Q: The target is inositol monophosphatase from Halopseudomonas pachastrellae.

Target sequence: MVDPNDGTADFLKGLKVSAISVGLLSQGRPVLGVVYAPVRAAGGPDCIAWAEGMKTIYRNGAQLANASLTPESRVMVSSAASRKPAINAELCAPATPAPTTSIAYRLAAVAAGDAVAGVSLVTTAAHDVLAGHAILRGAGGVLLDQDGQEITYGSRSALAVTSRRCFGGALDACRELANRDWDRVFQKNV

Starting minibinder: VILFISVDFYREDDDDDDVYLQAYAYGFDGDDNAEYKLRNKKTGEEKYMTIEEFLKLIFEALLR

Predicted starting complex, target first:
């Protein structure tokens, strides 16, 4: 039987899933995160998870030993960064920018050791970042806002807008990145 | 305890794969308090959904 109100399937034409995320918040803490990226450039699907009580994060059928990050690694940025390679390279230095879809997947992949940090330069809500934040906690990482302060989930308004910008990954890298002049990405100067 | 679910979509015909659309659940305790929304990331426009519409959308997206 066909439901005449199934217009959402037609609405999805030409769309692909970047990431699915599930996050659990308890007493203001991100206590569980699962991020699934069904398609990536190499290696097929990627599923990254952590919950309180797990010693290390889970990735694709295995628990990882650790996620060791350095400032000379990669910084995951919006896929739009490919349009401004020079300024993103400068703002991410000494790390190299890695264009990567979905902030949820950027944060999870950082926690799994793929980059030292992941960045969003647009406003985020709890549903954007909570799963990745939990997984970062499992790897010993952080999630900072535009002022270098850890993102918290203490009120209903904080859930609707968690930050104007966010930086997730190794603490020292995130502090340095949060301090850079990211407004230059949005300038139209020649 | 609050549950969040999000599905992020990109347009396959764009020259990048930035997130274009999100289907997400903003949950409270109990089903009566949960909200299910479809958000256009380019315009900021949102549409409320039923849980049935949300689940259909997720299933159809993953089967494509």

All structures and outcomes here are computed predictions, not measurements.

What happens when the binder's Glu12 changes to Ser, Gln22 to Tyr and Tyr24 to Asn?

A: This mutant ranks lower. Loop residue 12 loses its backbone hydrogen bond to target Gly14. On the second strand, Tyr22 rests against target His127 but lacks glutamine's hydrogen bonds to it and Asp128, while Asn24 hardly reaches His127. Any of these losses could matter.

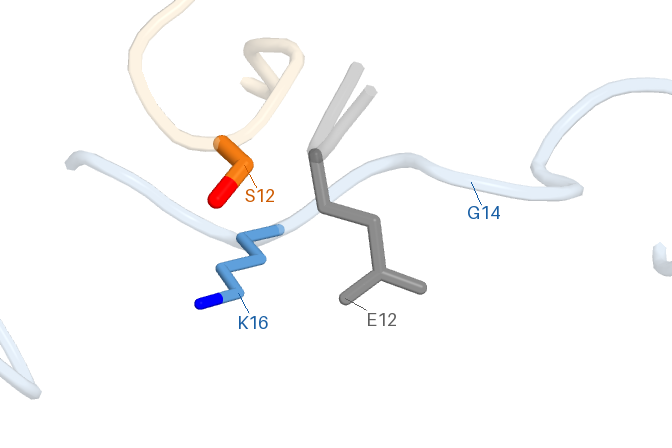
Glu12 to Ser beside target Gly14 and Lys16, with the old side chain gray, the new orange and the target blue. These views use one predicted model apiece and draw its polar contacts as dashes; only those that persist from model to model count as bonds in the text.

Q: What about Tyr10 to Gln, Arg11 to Thr and Asp15 to Trp?

A: The combination is predicted to be damaging. First-strand Gln10 keeps its backbone bond but loses the ring's packing on target Lys16, Val17 and Ser18. Thr11 still meets target Leu15. In the loop, Trp15 gains packing but gives up a salt bridge to target Arg83.

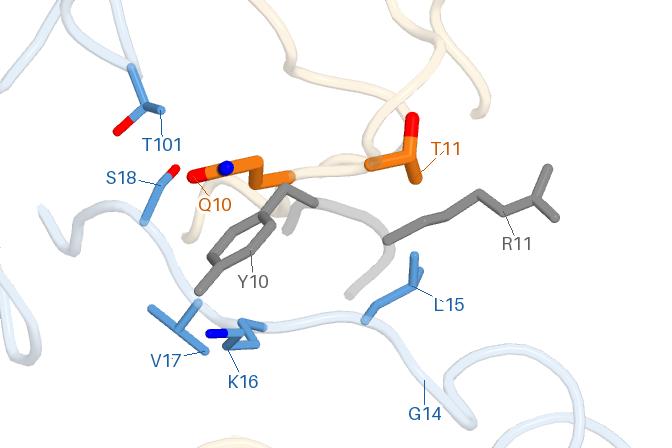
Tyr10 to Gln and Arg11 to Thr along target Gly14 to Ser18.

Q: And Ser6 to Thr, Lys56 to Glu and Arg64 to Gln?

A: It ranks higher and becomes the reference. Thr6 keeps its strand pairing with target Ser21 and adds a hydrogen bond to the His127 backbone. Helix residue 56, previously without a steady contact, bonds to target Thr8 and the Asn5 backbone. Terminal Gln64 bonds to the target's Leu15 backbone. These new polar contacts may share the credit.

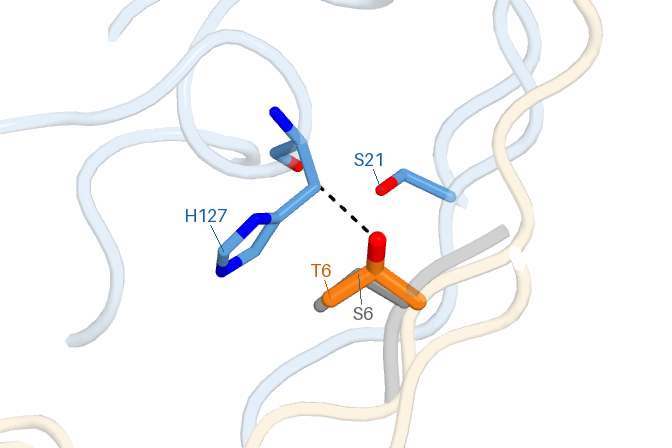
Ser6 to Thr with target Ser21 and His127.

Q: Phe9 to Met, Asp18 to Gly and Ala25 to Met?

A: The mutant falls below the reference. Met9 retains the contacts with target Leu12, Leu15 and Val17, though a flexible chain may fill that greasy patch less well than a ring. Loop residue 18 makes only light contacts either way, and residue 25 no steady ones.

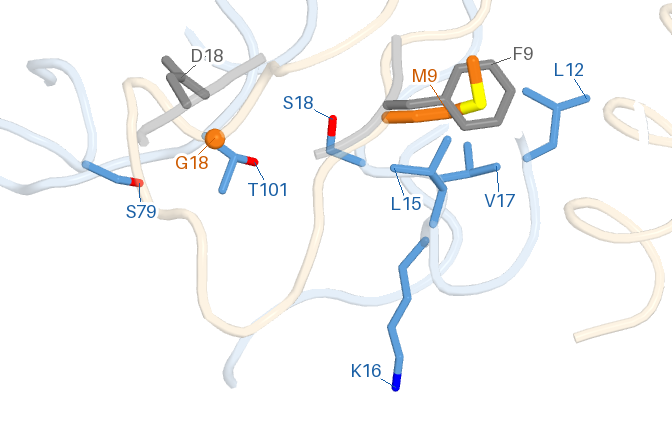
Phe9 to Met and Asp18 to Gly with target Leu12, Leu15, Val17 and Ser79.

Q: How do Phe4 to Tyr, Arg11 to Asp and Asp18 to Gly fare?

A: They rank lower. Tyr4 preserves the packing on target Ala126, His127 and Leu130, and Asp11 settles against target Leu15. Gly18 may loosen its loop, and nearby Glu12 loses its bond to target Gly14, but the cause is uncertain.

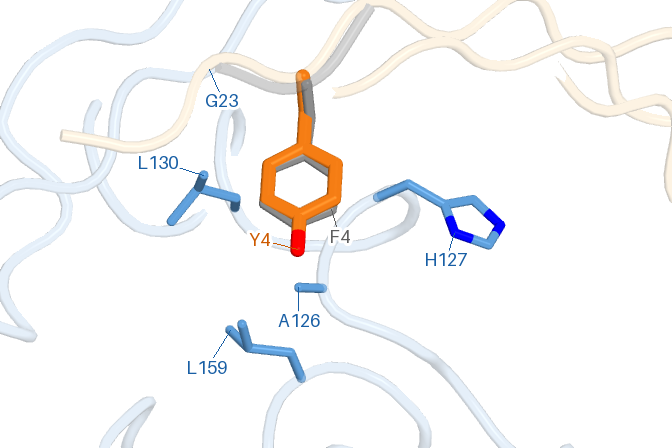
Phe4 to Tyr among target Ala126, His127 and Leu130.

Q: What of Asp8 to Phe, Tyr10 to Phe and Glu56 to Gly?

A: These are predicted to be damaging. Phe8, on the first strand, removes a negative charge near target Asp128 but also a hydrogen bond to Ser102. Phe10 retains tyrosine's contacts, while Gly56 abandons target Asn5 and Thr8. The lost hydrogen bonds plausibly outweigh Phe8's new packing.

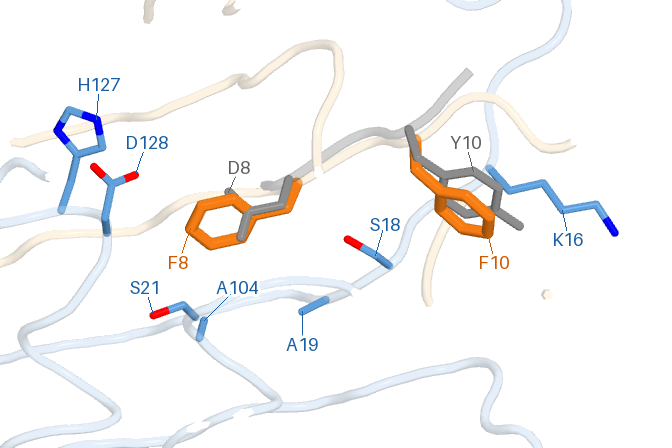
Asp8 to Phe and Tyr10 to Phe near target Lys16, Ala19 and Asp128.

Q: Arg11 to Glu, Asp31 to Glu and Glu60 to Arg?

A: This ranks lower, despite a new salt bridge from loop residue Glu31 to target Arg156. Residue 11 stays peripheral, and helix residue 60 still lies against target Thr8. Gln64 loses its hydrogen bond, but the contacts offer no clear explanation.

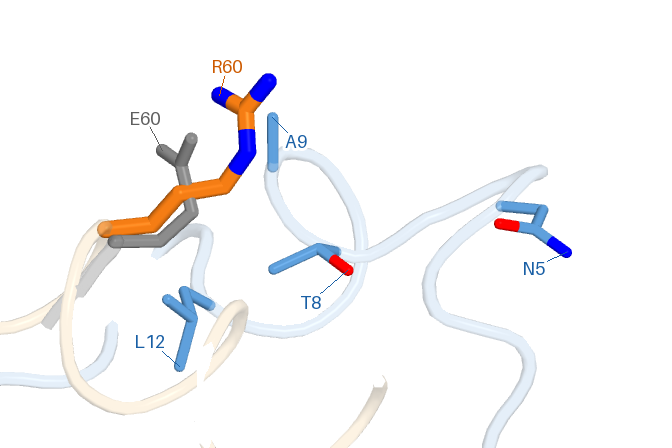
Glu60 to Arg near target Thr8 and Leu12.

Q: Ile2 to Val, Phe4 to Tyr and Asp15 to Glu?

A: These are predicted to be tolerated, and the reference stays. Val2 packs less on target Leu25 but keeps their backbone pairing. Tyr4 occupies phenylalanine's site, and Glu15 preserves the salt bridge to target Arg83.

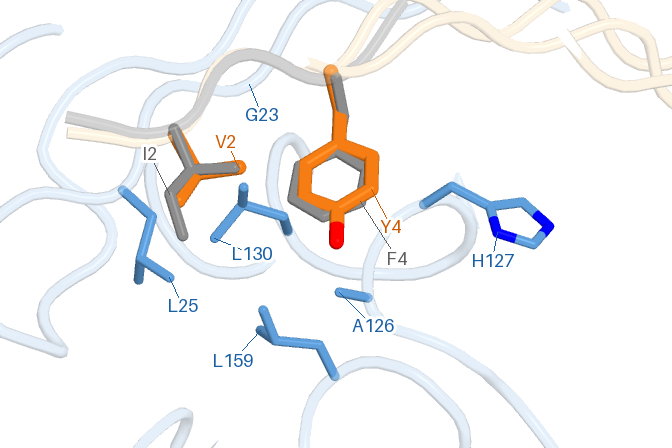
Phe4 to Tyr and Ile2 to Val with target Leu25, His127 and Leu130.

Q: What follows from Val1 to Asn, Ile5 to Gln and Val19 to Tyr?

A: The mutant ranks far lower. Terminal Asn1 trades packing on target Leu24 for a hydrogen bond to Ser26. Gln5, like isoleucine, only grazes target Val22, and Tyr19 loses the loop's contact with Ser102. Making the first strand more polar may hurt, as might crowding the loop.

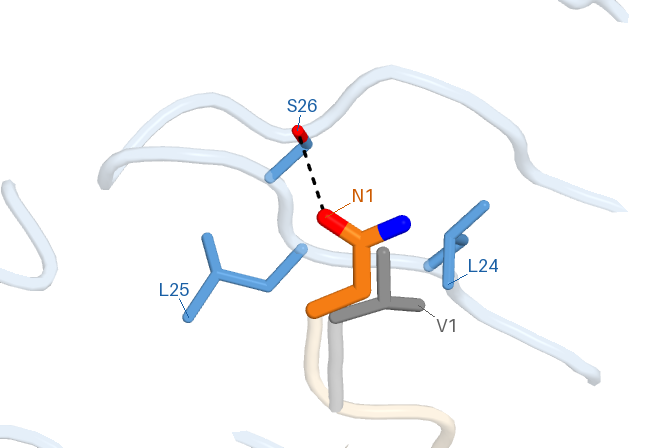
Val1 to Asn beside target Leu24, Leu25 and Ser26.

Q: And Ile2 to Phe, Asp8 to Ile and Glu12 to Gln?

A: This too is a large drop. Phe2 gains contact with target Leu159, but Ile8 cannot hydrogen-bond to target Ser102, and Gln12 loses the backbone bond to Gly14. Both losses echo earlier lower-ranking mutants.

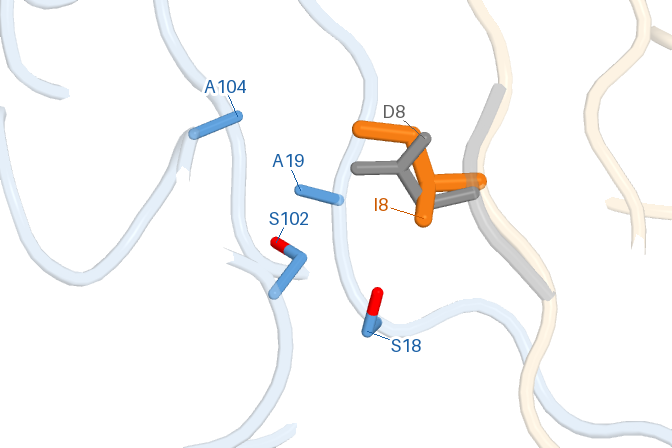
Asp8 to Ile near target Ala19, Ser102 and Ala104.

Q: Phe4 to Met, Tyr26 to Asp and Ala61 to Ser?

A: The ranking is about unchanged, so the reference stands. Met4 covers the same patch and reaches target Leu159, suggesting that a ring is optional there. Strand residue 26 gives up only a glancing contact with target Arg156, and helix residue 61 remains marginal.

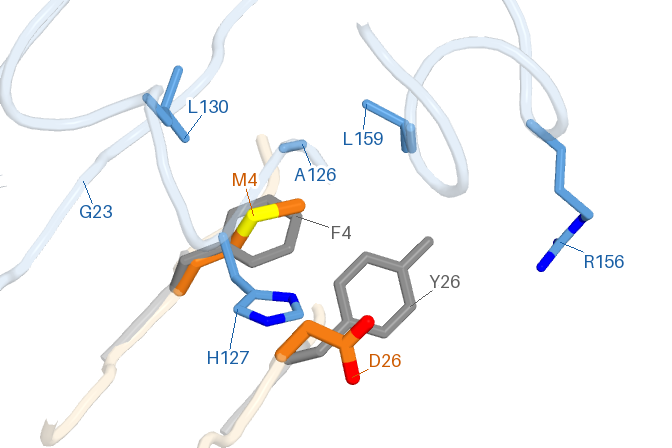
Phe4 to Met and Tyr26 to Asp near target Leu130, Arg156 and Leu159.

Q: Phe4 to Tyr, Leu21 to Met and Asp31 to Glu?

A: These are also predicted to be tolerated, without displacing the reference. Tyr4 again keeps its contacts, and second-strand Met21 shifts from target Phe11 to Leu15, one nonpolar partner for another. Glu31 forms no salt bridge here, so that pairing seems unreliable.

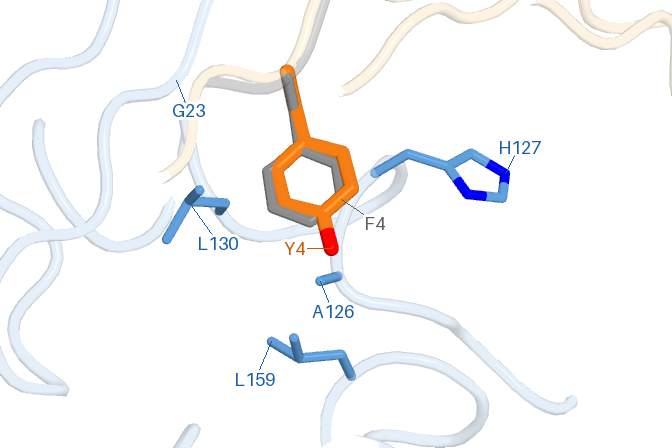
Phe4 to Tyr with target Gly23, His127 and Leu130.

Q: What about Asp15 to Gly, Glu56 to Pro and Glu60 to Gly?

A: The set is predicted to be damaging. Gly15 swaps the salt bridge to target Arg83 for a backbone hydrogen bond. Pro56 loses the bonds to target Asn5 and Thr8, and Gly60 no longer rests on Thr8. Proline and glycine may also destabilize the binder's helix.

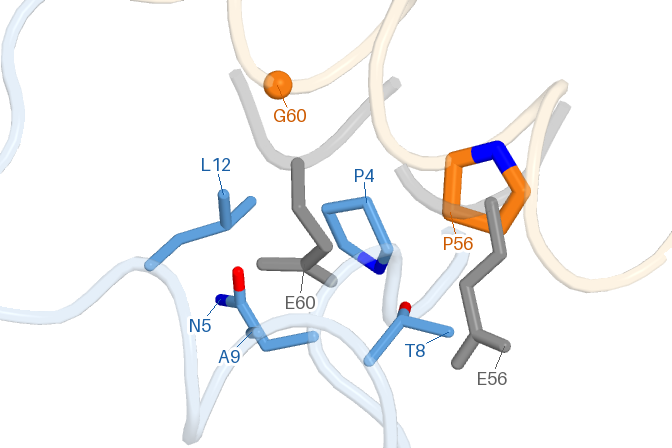
Glu56 to Pro and Glu60 to Gly facing target Asn5 and Thr8.

Q: Val19 to Leu, Leu21 to Met and Leu62 to Phe?

A: It ranks lower. Helix residue Phe62 extends from target Ile20 to Tyr36 and Pro38, and Met21 touches both target Phe11 and Leu15. However, Leu19 loses target Ser102, as tyrosine did, hinting that this position suits a compact side chain.

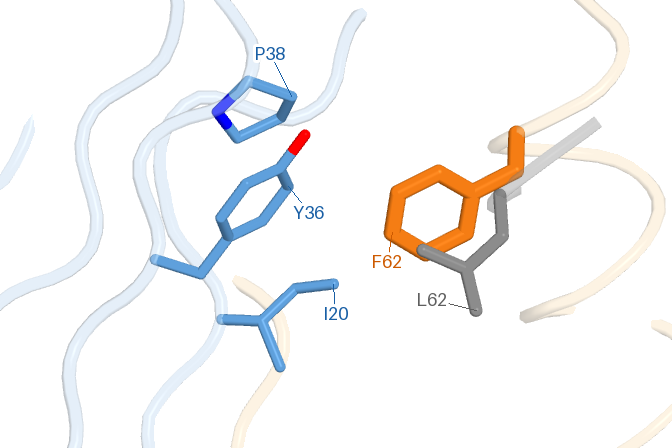
Leu62 to Phe with target Ile20, Tyr36 and Pro38.

Q: Glu12 to Asp, Asp18 to Pro and Glu60 to Lys?

A: Together they rank lower. Asp12 gains a salt bridge to target Lys16 but, like serine and glutamine, loses the backbone bond to Gly14. Pro18 only brushes the target and may constrain the loop. Lys60 keeps the contact with target Thr8.

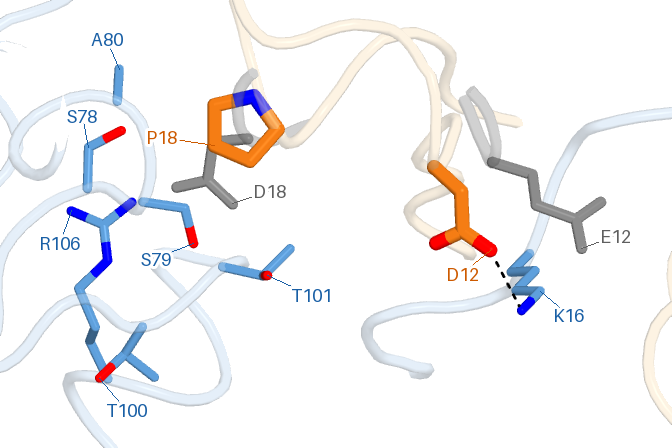
Asp18 to Pro and Glu12 to Asp near target Lys16, Ser79 and Thr101.

Q: Ile2 to Val, Tyr26 to Val and Leu57 to Ile?

A: These are predicted to be advantageous, giving a new reference. Val2 holds onto target Leu25, Val26 has no steady contact, and helix residue Ile57 eases away from target Phe11 and Leu12. Meanwhile, binder Phe28 gains target Leu159, and Glu60 moves from Thr8 to Leu12. Valine's preference for strands might help, but the contacts do not single out a cause.

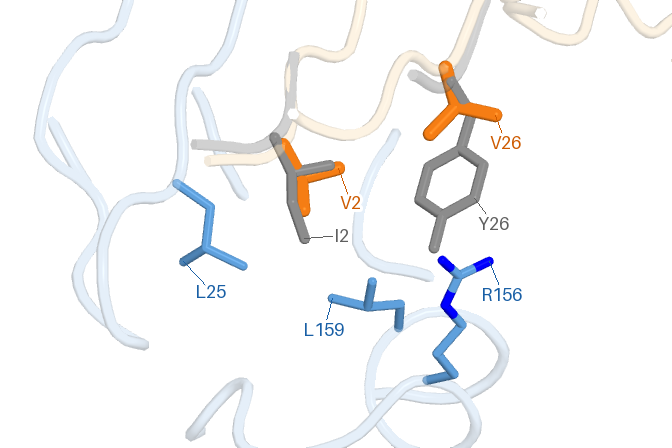
Ile2 to Val and Tyr26 to Val with target Leu25, Arg156 and Leu159.

Q: Asp18 to Asn, Ala61 to Leu and Leu62 to Met?

A: The mutant ranks lower. Asn18 keeps the hydrogen bonds that aspartate makes in this reference to target Ser78, Ser79 and Ala80, though without the charge. Leu61 packs on target Val17 and Ile20, but Met62 loses Ile20, and Gln64 loses its bond to the target's Leu15 backbone. The helix end may sit less well.

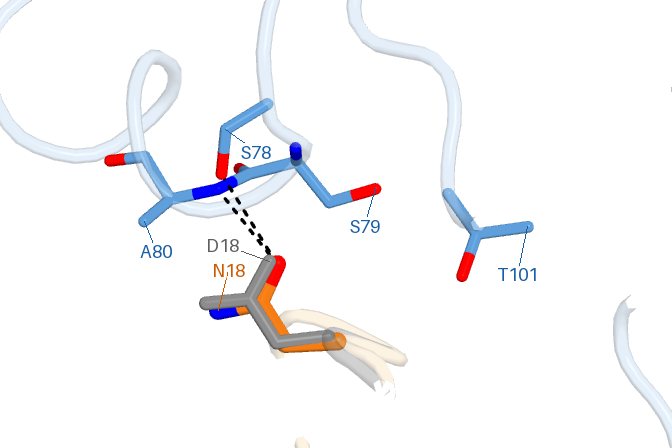
Asp18 to Asn beside target Ser78, Ser79 and Ala80.

Q: Which design is best overall?

A: The current reference, which carries Ile2 to Val, Ser6 to Thr, Tyr26 to Val, Lys56 to Glu, Leu57 to Ile and Arg64 to Gln. It ranks far above the start, with a confidently predicted interface.

Final sequence: VVLFITVDFYREDDDDDDVYLQAYAVGFDGDDNAEYKLRNKKTGEEKYMTIEEFLEIIFEALLQ

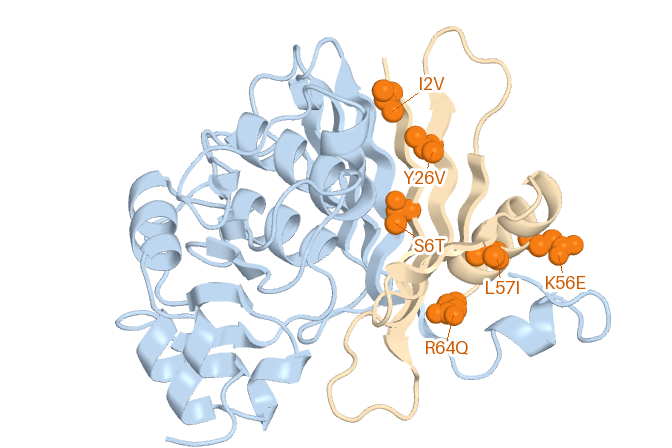
The final complex, with the target pale blue, the binder pale orange and the changed side chains as orange spheres.

Q: What does this target want from a binder?

A: The predictions favor a strand pairing backbone to backbone with the target from Gly14 to Leu25. Along it, they favor nonpolar residues at binder positions 1, 2, 5 and 7, Phe, Tyr or Met at 4, and rings at 9 and 10. Thr6 and Asp8 supply hydrogen bonds to target His127 and Ser102, and Glu12 holds the end of the pairing.

Around that strand, they favor an acidic loop near target Ser78 to Arg83, compact Val19, and Gln22 bonding to target His127 and Asp128. On the helix side, they favor Glu56 at target Thr8, Leu62 on target Ile20 and Gln64 reaching the target backbone.

They disfavor greasy residues at 8, larger ones at 19, replacing Glu12 or Asp18, and glycine or proline at 56. Because the changes come in groups, each of these preferences is an inference.